Our starting design is a 92-residue minibinder, and its target is a thiamine phosphate synthase/TenI domain-containing protein from Alphaproteobacteria.

Target sequence: MHDKLPKIFCFINNYEENYIKRLPKNIAIIYRNYTKILNKNEIKKINNLCKKTKRKFFLANNIKIALQLDLDGVYIPSFNKELKINYYTKKKNFLILGSAHNIKEIRQKELQKVNCIFLSPIFITEKSNKFLGIQRFNKLTNFTKKKIICLGGIKKNNLNKMKLINTYGFSSVSLFRQNIKYIRF

Starting design: MSDKEKLLKMLEKLREKMSKIFEKGLPELMKKIEKEVDKNGKLDPSKILELVEDFVEQAAQAFKDQLQYRLSKLEDGDDDDDDDDDDDDDDD

Modelled complex:
Amino acid sequence: MHDKLPKIFCFINNYEENYIKRLPKNIAIIYRNYTKILNKNEIKKINNLCKKTKRKFFLANNIKIALQLDLDGVYIPSFNKELKINYYTKKKNFLILGSAHNIKEIRQKELQKVNCIFLSPIFITEKSNKFLGIQRFNKLTNFTKKKIICLGGIKKNNLNKMKLINTYGFSSVSLFRQNIKYIRF
Amino acid sequence: MSDKEKLLKMLEKLREKMSKIFEKGLPELMKKIEKEVDKNGKLDPSKILELVEDFVEQAAQAFKDQLQYRLSKLEDGDDDDDDDDDDDDDDD
């Protein structure tokens, strides 16, 4: 089973060799850092480490670099509405991940033909006091046939609530830094 | 708040964010150039130009991303949620 969509994703914003090496094998990596200018050599180093640790690696937004470096795919944020992503589907096994926060953005990601939708934020985050909550999250998942990855404010103390949500998988920036022994899904 | 006031507030936030991005990025570029000269033991203008051209390309992309993000916030009407404190976003 070759190009299976990962169920669990971890966001990083820089090269962190020891952190990546200690992550469970079933966790894919997304590099996302909109606060700095992209360093192609850093992305190459992360990709090499992901290959050594047999995990999929995705780059946020910069589709050109993701293709140049032969990455496993790209993570398309909600603000990127480019419809010509079809060019990227010609690369065999290239996965396109999309981000959405509401029905309008879900429809946009469907038009962009993403392989899955990261729906956020399900829980409160440091960046915003607005969040979906479980009921509204589940309602939104019913408007699409795309696989949904849960995102936003997922921490050790609310991980058990995954039983209550309609999701294919989940993702986090901070969860895996907290010595999570084993992730059950 | 008027549309003009919302736009001016957004432009100021864009300016502030881009200033911080360049404040971090330019020293990193200079260190890469310095390391390249040290490693090779001589000045290689074509390699230095390559590093600068890549930086310019990625800087333009960073600006486009920030602009698109902030325009999308304006369109959504979430201008009172502008607690952009330079920490990485935990969602999207």
């Amino acid at each position: 089973m070759h190009d299976k969509l990962p169920k669990i994703f971890c966001f990083i914003n820089n090269y962190e060799e020891n952190y990546i090496k200690r992550l469970p094998k079933n966790i894919a990596i997304i590099y996302r850092n909109y606060t700095k200018i992209l360093n192609k050599n850093e992305i190459k180093k992360i990709n090499n480490l992901c290959k050594k640790t047999k995990r999929k690696f995705f780059l946020a937004n910069n589709i050109k670099i993701a293709l140049q470096l032969d990455l496993d795919g790209v993570y398309i944020p909600s603000f990127n509405k480019e419809l010509k992503i079809n060019y990227y589907t010609k690369k065999k096994n290239f996965l396109i991940l999309g981000s959405a926060h509401n029905i309008k953005e879900i429809r946009q990601k469907e038009l962009q033909k993403v392989n899955c939708i990261f729906l956020s934020p399900i829980f409160i985050t440091e960046k915003s006091n607005k969040f979906l909550g479980i009921q509204r999250f589940n309602k939104l998942t019913n408007f699409t046939k795309k696989k949904i990855i849960c995102l936003g404010g997922i921490k050790k103390n609310n991980l058990n609530k995954m039983k209550l949500i309609n999701t294919y998988g989940f993702s986090s920036v901070s969860l895996f830094r907290q010595n999570i022994k084993y992730i059950r899904f | 708040m008027s549309d003009k006031e919302k736009l001016l507030k957004m432009l100021e936030k864009l300016r502030e964010k881009m200033s911080k991005i360049f404040e971090k990025g330019l020293p990193e570029l200079m260190k890469k150039i310095e390391k390249e000269v040290d490693k090779n033991g001589k000045l290689d203008p074509s390699k230095i130009l390559e590093l600068v051209e890549d930086f310019v390309e990625q800087a333009a992309q960073a600006f486009k991303d920030q602009l698109q993000y902030r325009l999308s916030k304006l369109e959504d009407g979430d201008d009172d949620d502008d607690d952009d404190d330079d920490d990485d976003d935990d969602d999207d």

No experiment stands behind these structures or binding outcomes; all are predictions.

The binder's first helix contributes Ile21 and Phe22, which join Phe55 and Ala59 of the second helix around target Ile37. The second helix also makes polar contacts and rests Tyr69 on target Phe79, while an aspartate tail reaches target Lys127 and Val173. Each step is compared with the working design, the best so far, and only improvements carry forward.

With F55I, Q66L and D86V, would you predict a stronger or weaker binder? Much weaker, with no reliable pose. Binder Phe55 originally leans on target Ile37, and binder Gln66 hydrogen-bonds to the backbone of target Tyr34, which leucine's side chain cannot do. Those helix changes plausibly matter more than the marginal tail position, though their effects are not separated.

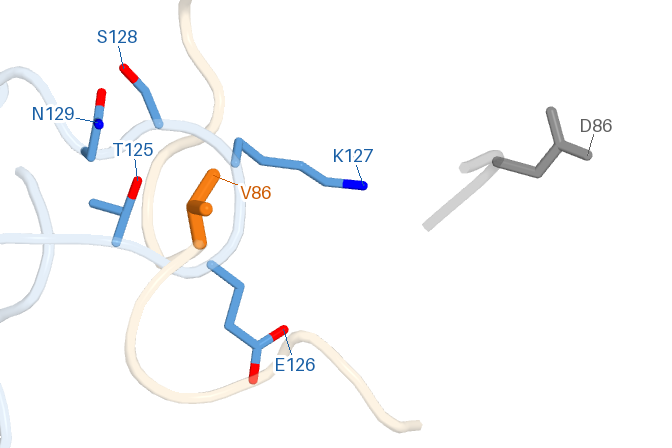
D86V overlaid on the earlier pose, with the old side chain gray, the new one orange and target Thr125 to Asn129 blue. Only one of the repeated predictions is pictured each time, with dashes for its possible hydrogen bonds; a bond that most other predictions lack is treated as absent in the text.

Are A59F, Q68E and D92S expected to enhance or reduce affinity? To reduce it. Binder Ser92 gains a hydrogen bond to target Glu126, and position 68 still only grazes target Phe79. Binder Phe59 keeps alanine's contact with target Ile37 while binder Phe22 loses its own, so the added ring may crowd that cluster.

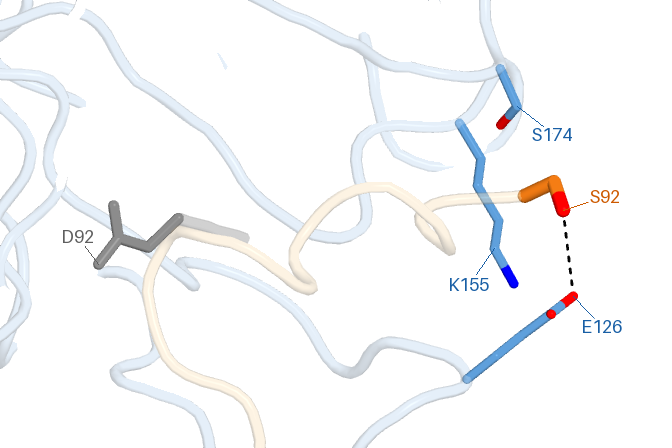
D92S in the new pose, with target Glu126, Lys155 and Ser174.

In which direction does D91F push predicted binding? Upward, and it joins the working design. The tail aspartate hardly reaches target Thr125, whereas phenylalanine settles against target His101 and Pro121. Covering those rings with a nonpolar face apparently outweighs the lost contact between binder Asp90 and target Val173.

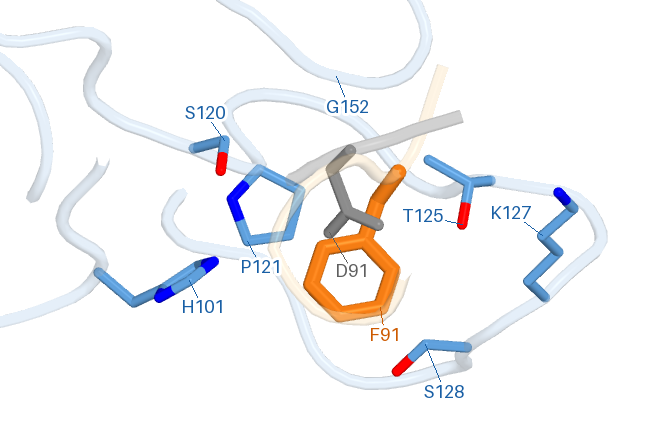
D91F among target His101, Pro121 and Thr125.

After E75R, does the modelled binder attach better? No, less well. Glu75, on the binder's second helix, now only brushes target Lys81, and arginine finds no lasting partner. Turning a negative charge positive near that lysine is the likely cost.

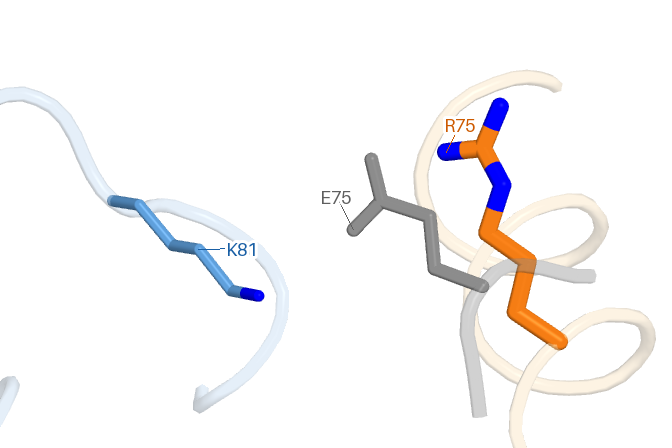
E75R beside target Lys81.

Is the variant with Q66V, Y69W and D89Y a weaker or stronger partner? Far weaker, by prediction. Binder Trp69 preserves the packing on target Phe79, but Val66 gives up the hydrogen bond to target Tyr34, and tail Tyr89 gives up a salt bridge to target Arg32. Either loss could be responsible, and a new hydrogen bond from binder Asp92 to target Ser174 does not make up the difference.

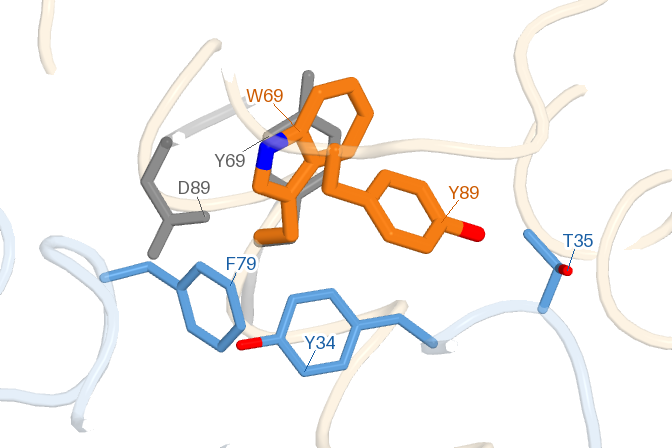
D89Y and Y69W in the new pose, with target Tyr34, Thr35 and Phe79.

If we make F22Y, D86K and D88S, would you call the result stronger or weaker? Neither; predicted binding is comparable, so the working design stays. Binder Tyr22 keeps an aromatic ring on target Ile37. In the tail, position 86 loses a faint touch on target Thr35 while Ser88 picks up target Lys127, seemingly a minor exchange.

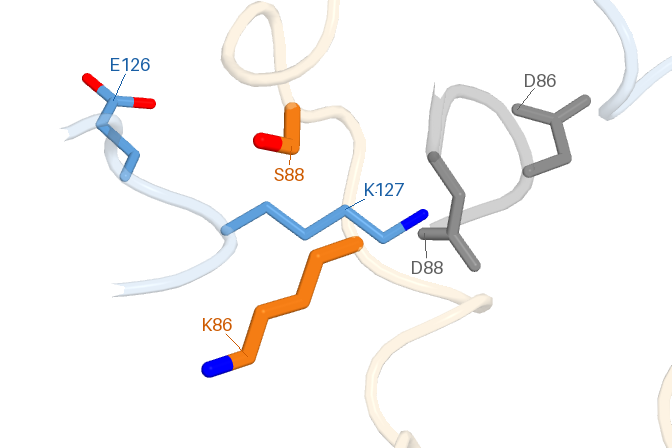
D88S and D86K in the new pose, with target Glu126 and Lys127.

Should we expect D90Y to raise or lower affinity? We should expect neither. This tail position trades a salt bridge with target Arg32 for packing against target Tyr34, and binder Gln68 and Asp92 gain contacts too. The gains may simply balance the lost charge pair.

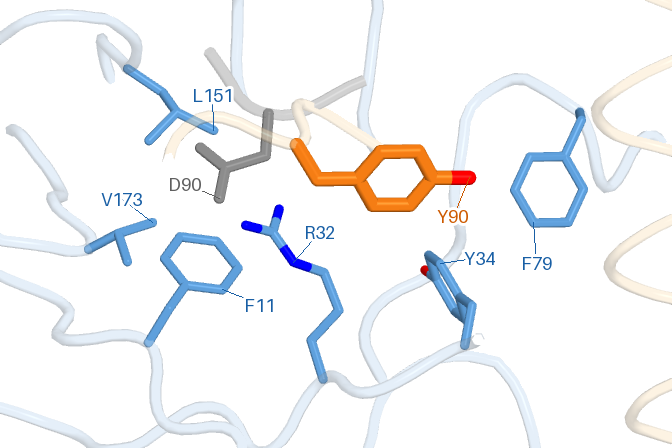
D90Y with target Arg32, Tyr34 and Phe79.

Which way does F91W move computed binding? Hardly at all. The larger tail ring lies against target Lys127 instead of target His101 and Pro121. This suggests that an aromatic residue here has alternative resting places, and the working design keeps phenylalanine.

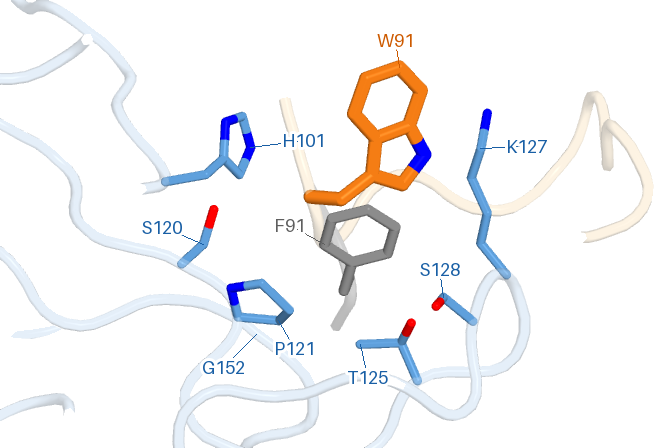
F91W with target His101, Pro121 and Lys127.

Can you say whether G25A, Q68R and E75Y make the binder hold on better? No, it is predicted to hold far less well. Binder Ala25, in the first helix, and Arg68, in the second, turn glancing contacts into packing on target Ile37 and Phe79 respectively. However, binder Gln58 comes off target Leu38, and Tyr75 removes the acid near target Lys81. Crowding and charge are possible causes, but the contacts do not explain so large a drop.

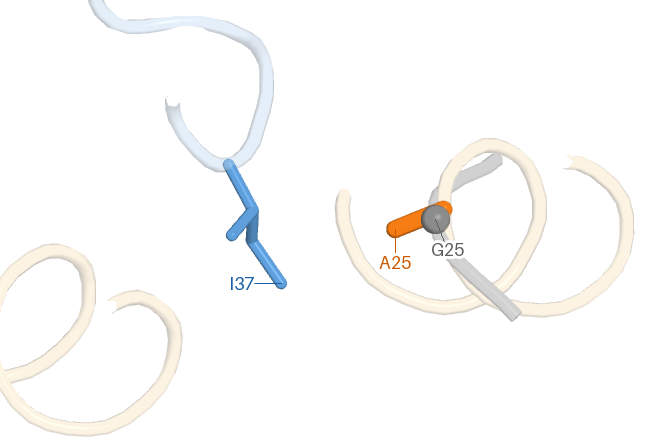
G25A beside target Ile37.

Do F22R, D65E and D90T make a weaker or stronger partner? A much weaker one in the model, which cannot place it confidently. The binder had offered Phe22 to target Ile37, a hydrogen bond from Asp65 to target Asn61, and a salt bridge from Asp90 to target Arg32. Charging the first, lengthening the second and neutralizing the third could each do harm.

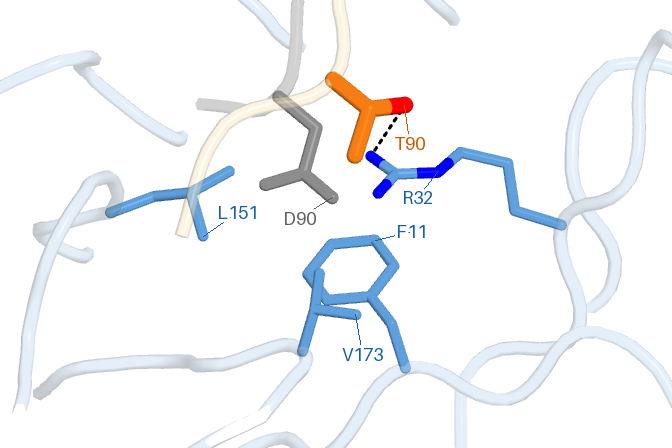
D90T with target Arg32, Leu151 and Val173.

Given D54Y, E57D and D65A, would you expect stronger or weaker binding? Far weaker is the prediction, and the pose is uncertain. In the working design these second-helix acids engage target Lys40, Lys64 and Asn61 respectively. Removing two carboxylates and shortening the reach of the other probably undermines the match to this lysine-bearing surface.

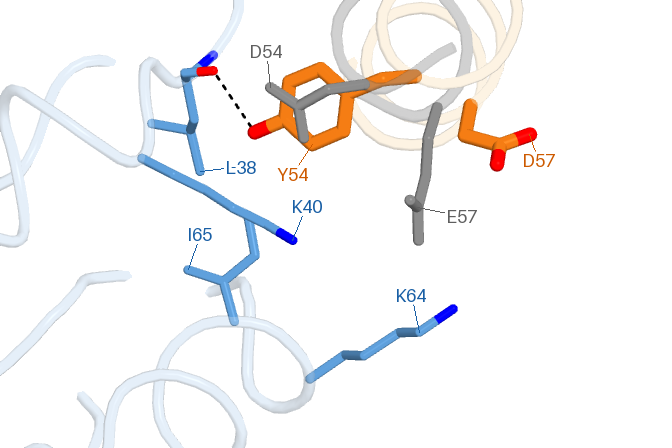
D54Y and E57D with target Lys40 and Lys64.

Are I21V, F55Y and D88E expected to be affinity-enhancing or affinity-reducing? Reducing. Binder Val21 still meets target Thr35 to Ile37, Tyr55 still meets target Ile37, and the previously free tail position 88 gains a salt bridge to target Arg32. The contacts leave the decline unexplained, although a smaller side chain or an added hydroxyl might fit the nonpolar cluster less snugly.

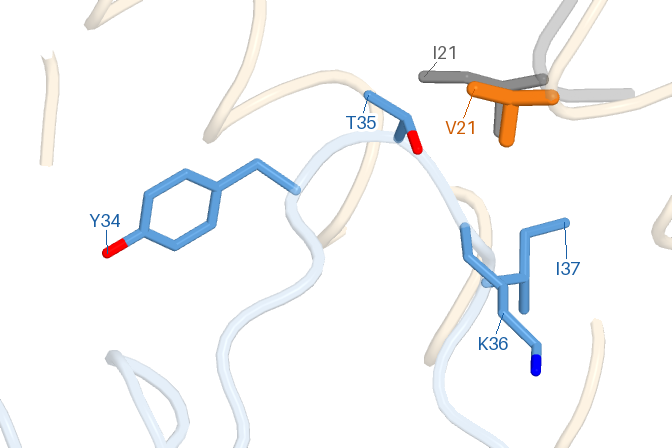
I21V with target Thr35, Lys36 and Ile37.

Where do Q58I, Q61H and D92R send predicted binding? Steeply downward, leaving no trustworthy pose. Beforehand, binder Gln58 lies against target Leu38 and Ile65 and hydrogen-bonds to target Asn62, which binder Gln61 skims, while binder Asp92 bonds to the backbone of target Val173. A beta-branched residue in the helix or the reversed charge at the tail's tip might be at fault, but we cannot assign blame.

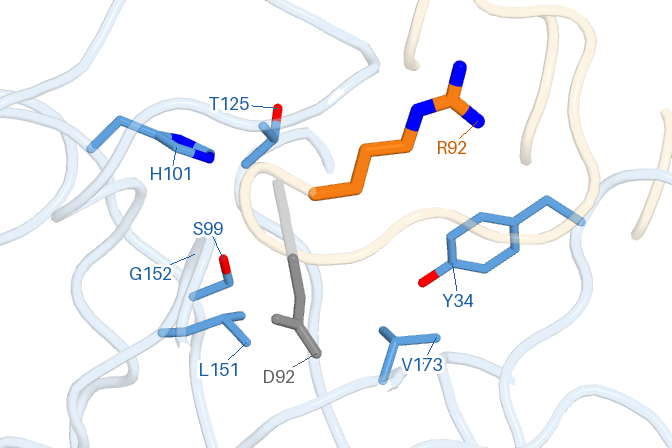
D92R overlaid on the earlier pose, with target His101, Leu151 and Val173.

After D54N, Q58N and Q66M, is the binder predicted to attach better? No, far less well, and no dependable pose emerges. Binder position 54 loses the charge that pairs with target Lys40, position 58 has less reach toward target Leu38 and Ile65, and position 66 loses the amide that bonds to target Tyr34. Even modest changes in shape can remove useful chemistry.

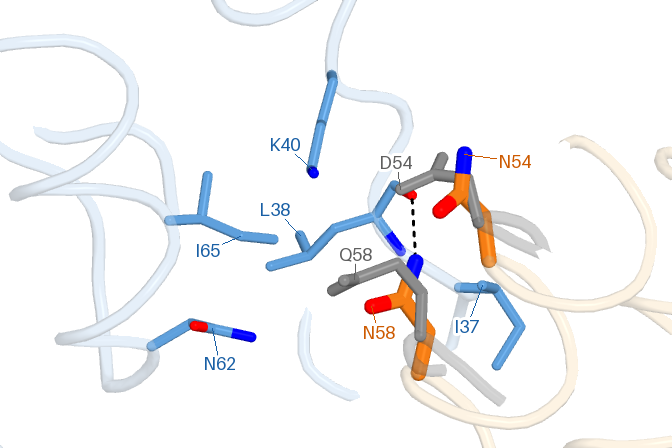
Q58N and D54N with target Leu38, Lys40, Asn62 and Ile65.

Is the variant carrying D54W, D87W and D92N a weaker or stronger partner? Weaker, as modelled. In a shifted pose, binder Trp54 covers target Lys40 and Ile65, and tail Trp87 finds target Phe79. Yet the salt bridge at position 54 disappears, binder Ala59 leaves target Ile37, and position 92 lets go of target Val173. The added bulk seems not to repay these losses.

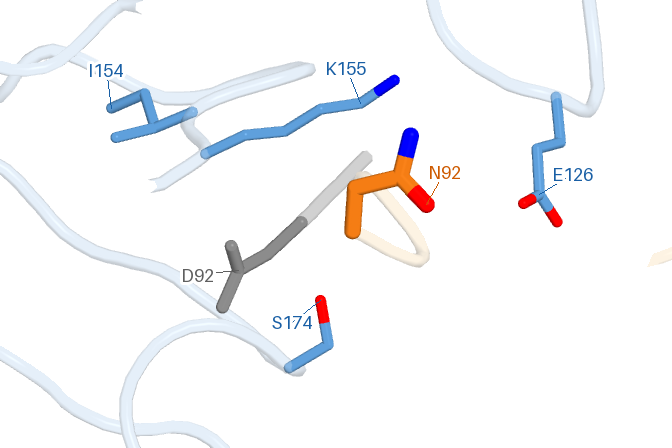
D92N in the new pose, with target Glu126, Lys155 and Ser174.

If we introduce Q58M, D85F and D87T, would you predict a stronger or weaker binder? Much stronger, and all three enter the working design. Binder Met58 forgoes the hydrogen bond to target Asn62 but stays against target Leu38 and Ile65, which should suit its flexible, nonpolar chain. Tail position 85, lately without a partner, now sets a ring against target Tyr34 and Phe79, while binder Thr87 makes no consistent contact. The pose shifts, adding salt bridges from binder Glu57 and Lys64 to target Lys40 and Glu82 respectively. This step alone cannot divide the credit.

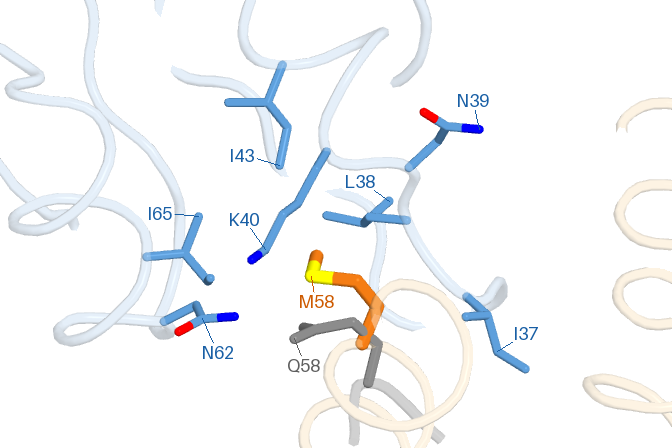
Q58M with target Leu38, Asn62 and Ile65.

Is the reversal M58Q expected to enhance or reduce affinity? To reduce it, so methionine stays. Glutamine recovers its hydrogen bond to target Asn62, but the newly gained salt bridges vanish, as does the packing of binder Gln61 on that asparagine. Methionine therefore contributes in its own right, perhaps by seating the helix more favorably.

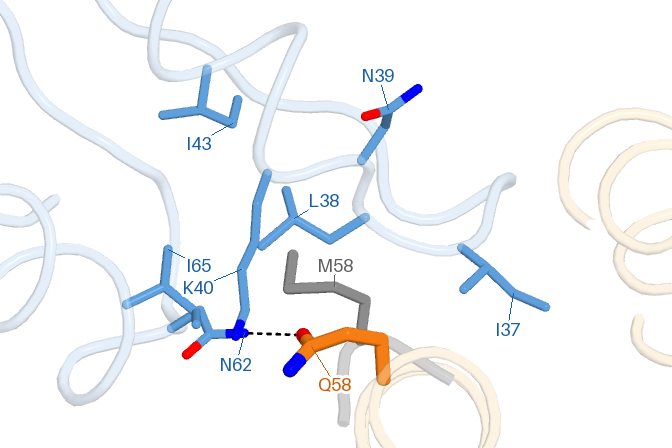
M58Q with target Leu38, Lys40, Asn62 and Ile65.

The best design overall carries Q58M, D85F, D87T and D91F, and is predicted to bind far better than the start, with a confidently modelled interface.

Final design: MSDKEKLLKMLEKLREKMSKIFEKGLPELMKKIEKEVDKNGKLDPSKILELVEDFVEMAAQAFKDQLQYRLSKLEDGDDDDDDDFDTDDDFD

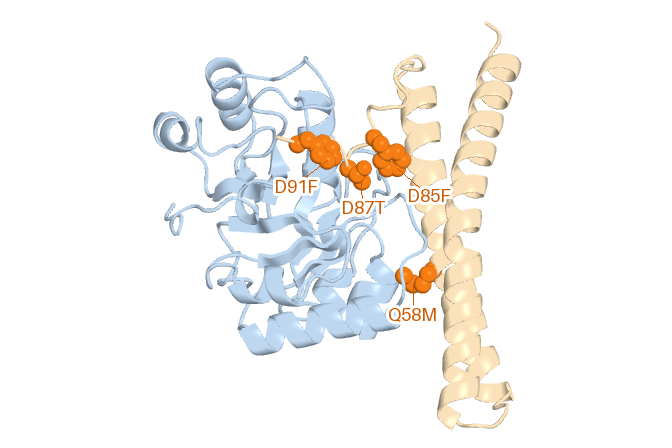
The final complex, with the target pale blue, the binder pale orange and the changed side chains as orange spheres.

What, then, does this target want? The predictions favor a nonpolar cluster of binder Ile21, Phe22, Phe55 and a small Ala59 around target Ile37, with methionine at 58 against target Leu38 and Ile65. Alongside, they favor keeping binder Asp54 and Glu57 opposite target lysines, with Asp65 and Gln66 supplying hydrogen bonds, although that evidence comes from grouped substitutions.

In the tail they favor an aromatic residue at 91, which ends up against target Glu126 and Lys127, and probably another at 85 for target Tyr34 and Phe79. They disfavor arginine at binder position 75, and combinations that crowd or charge the nonpolar cluster or strip the second helix of its acids or its Gln66 amide.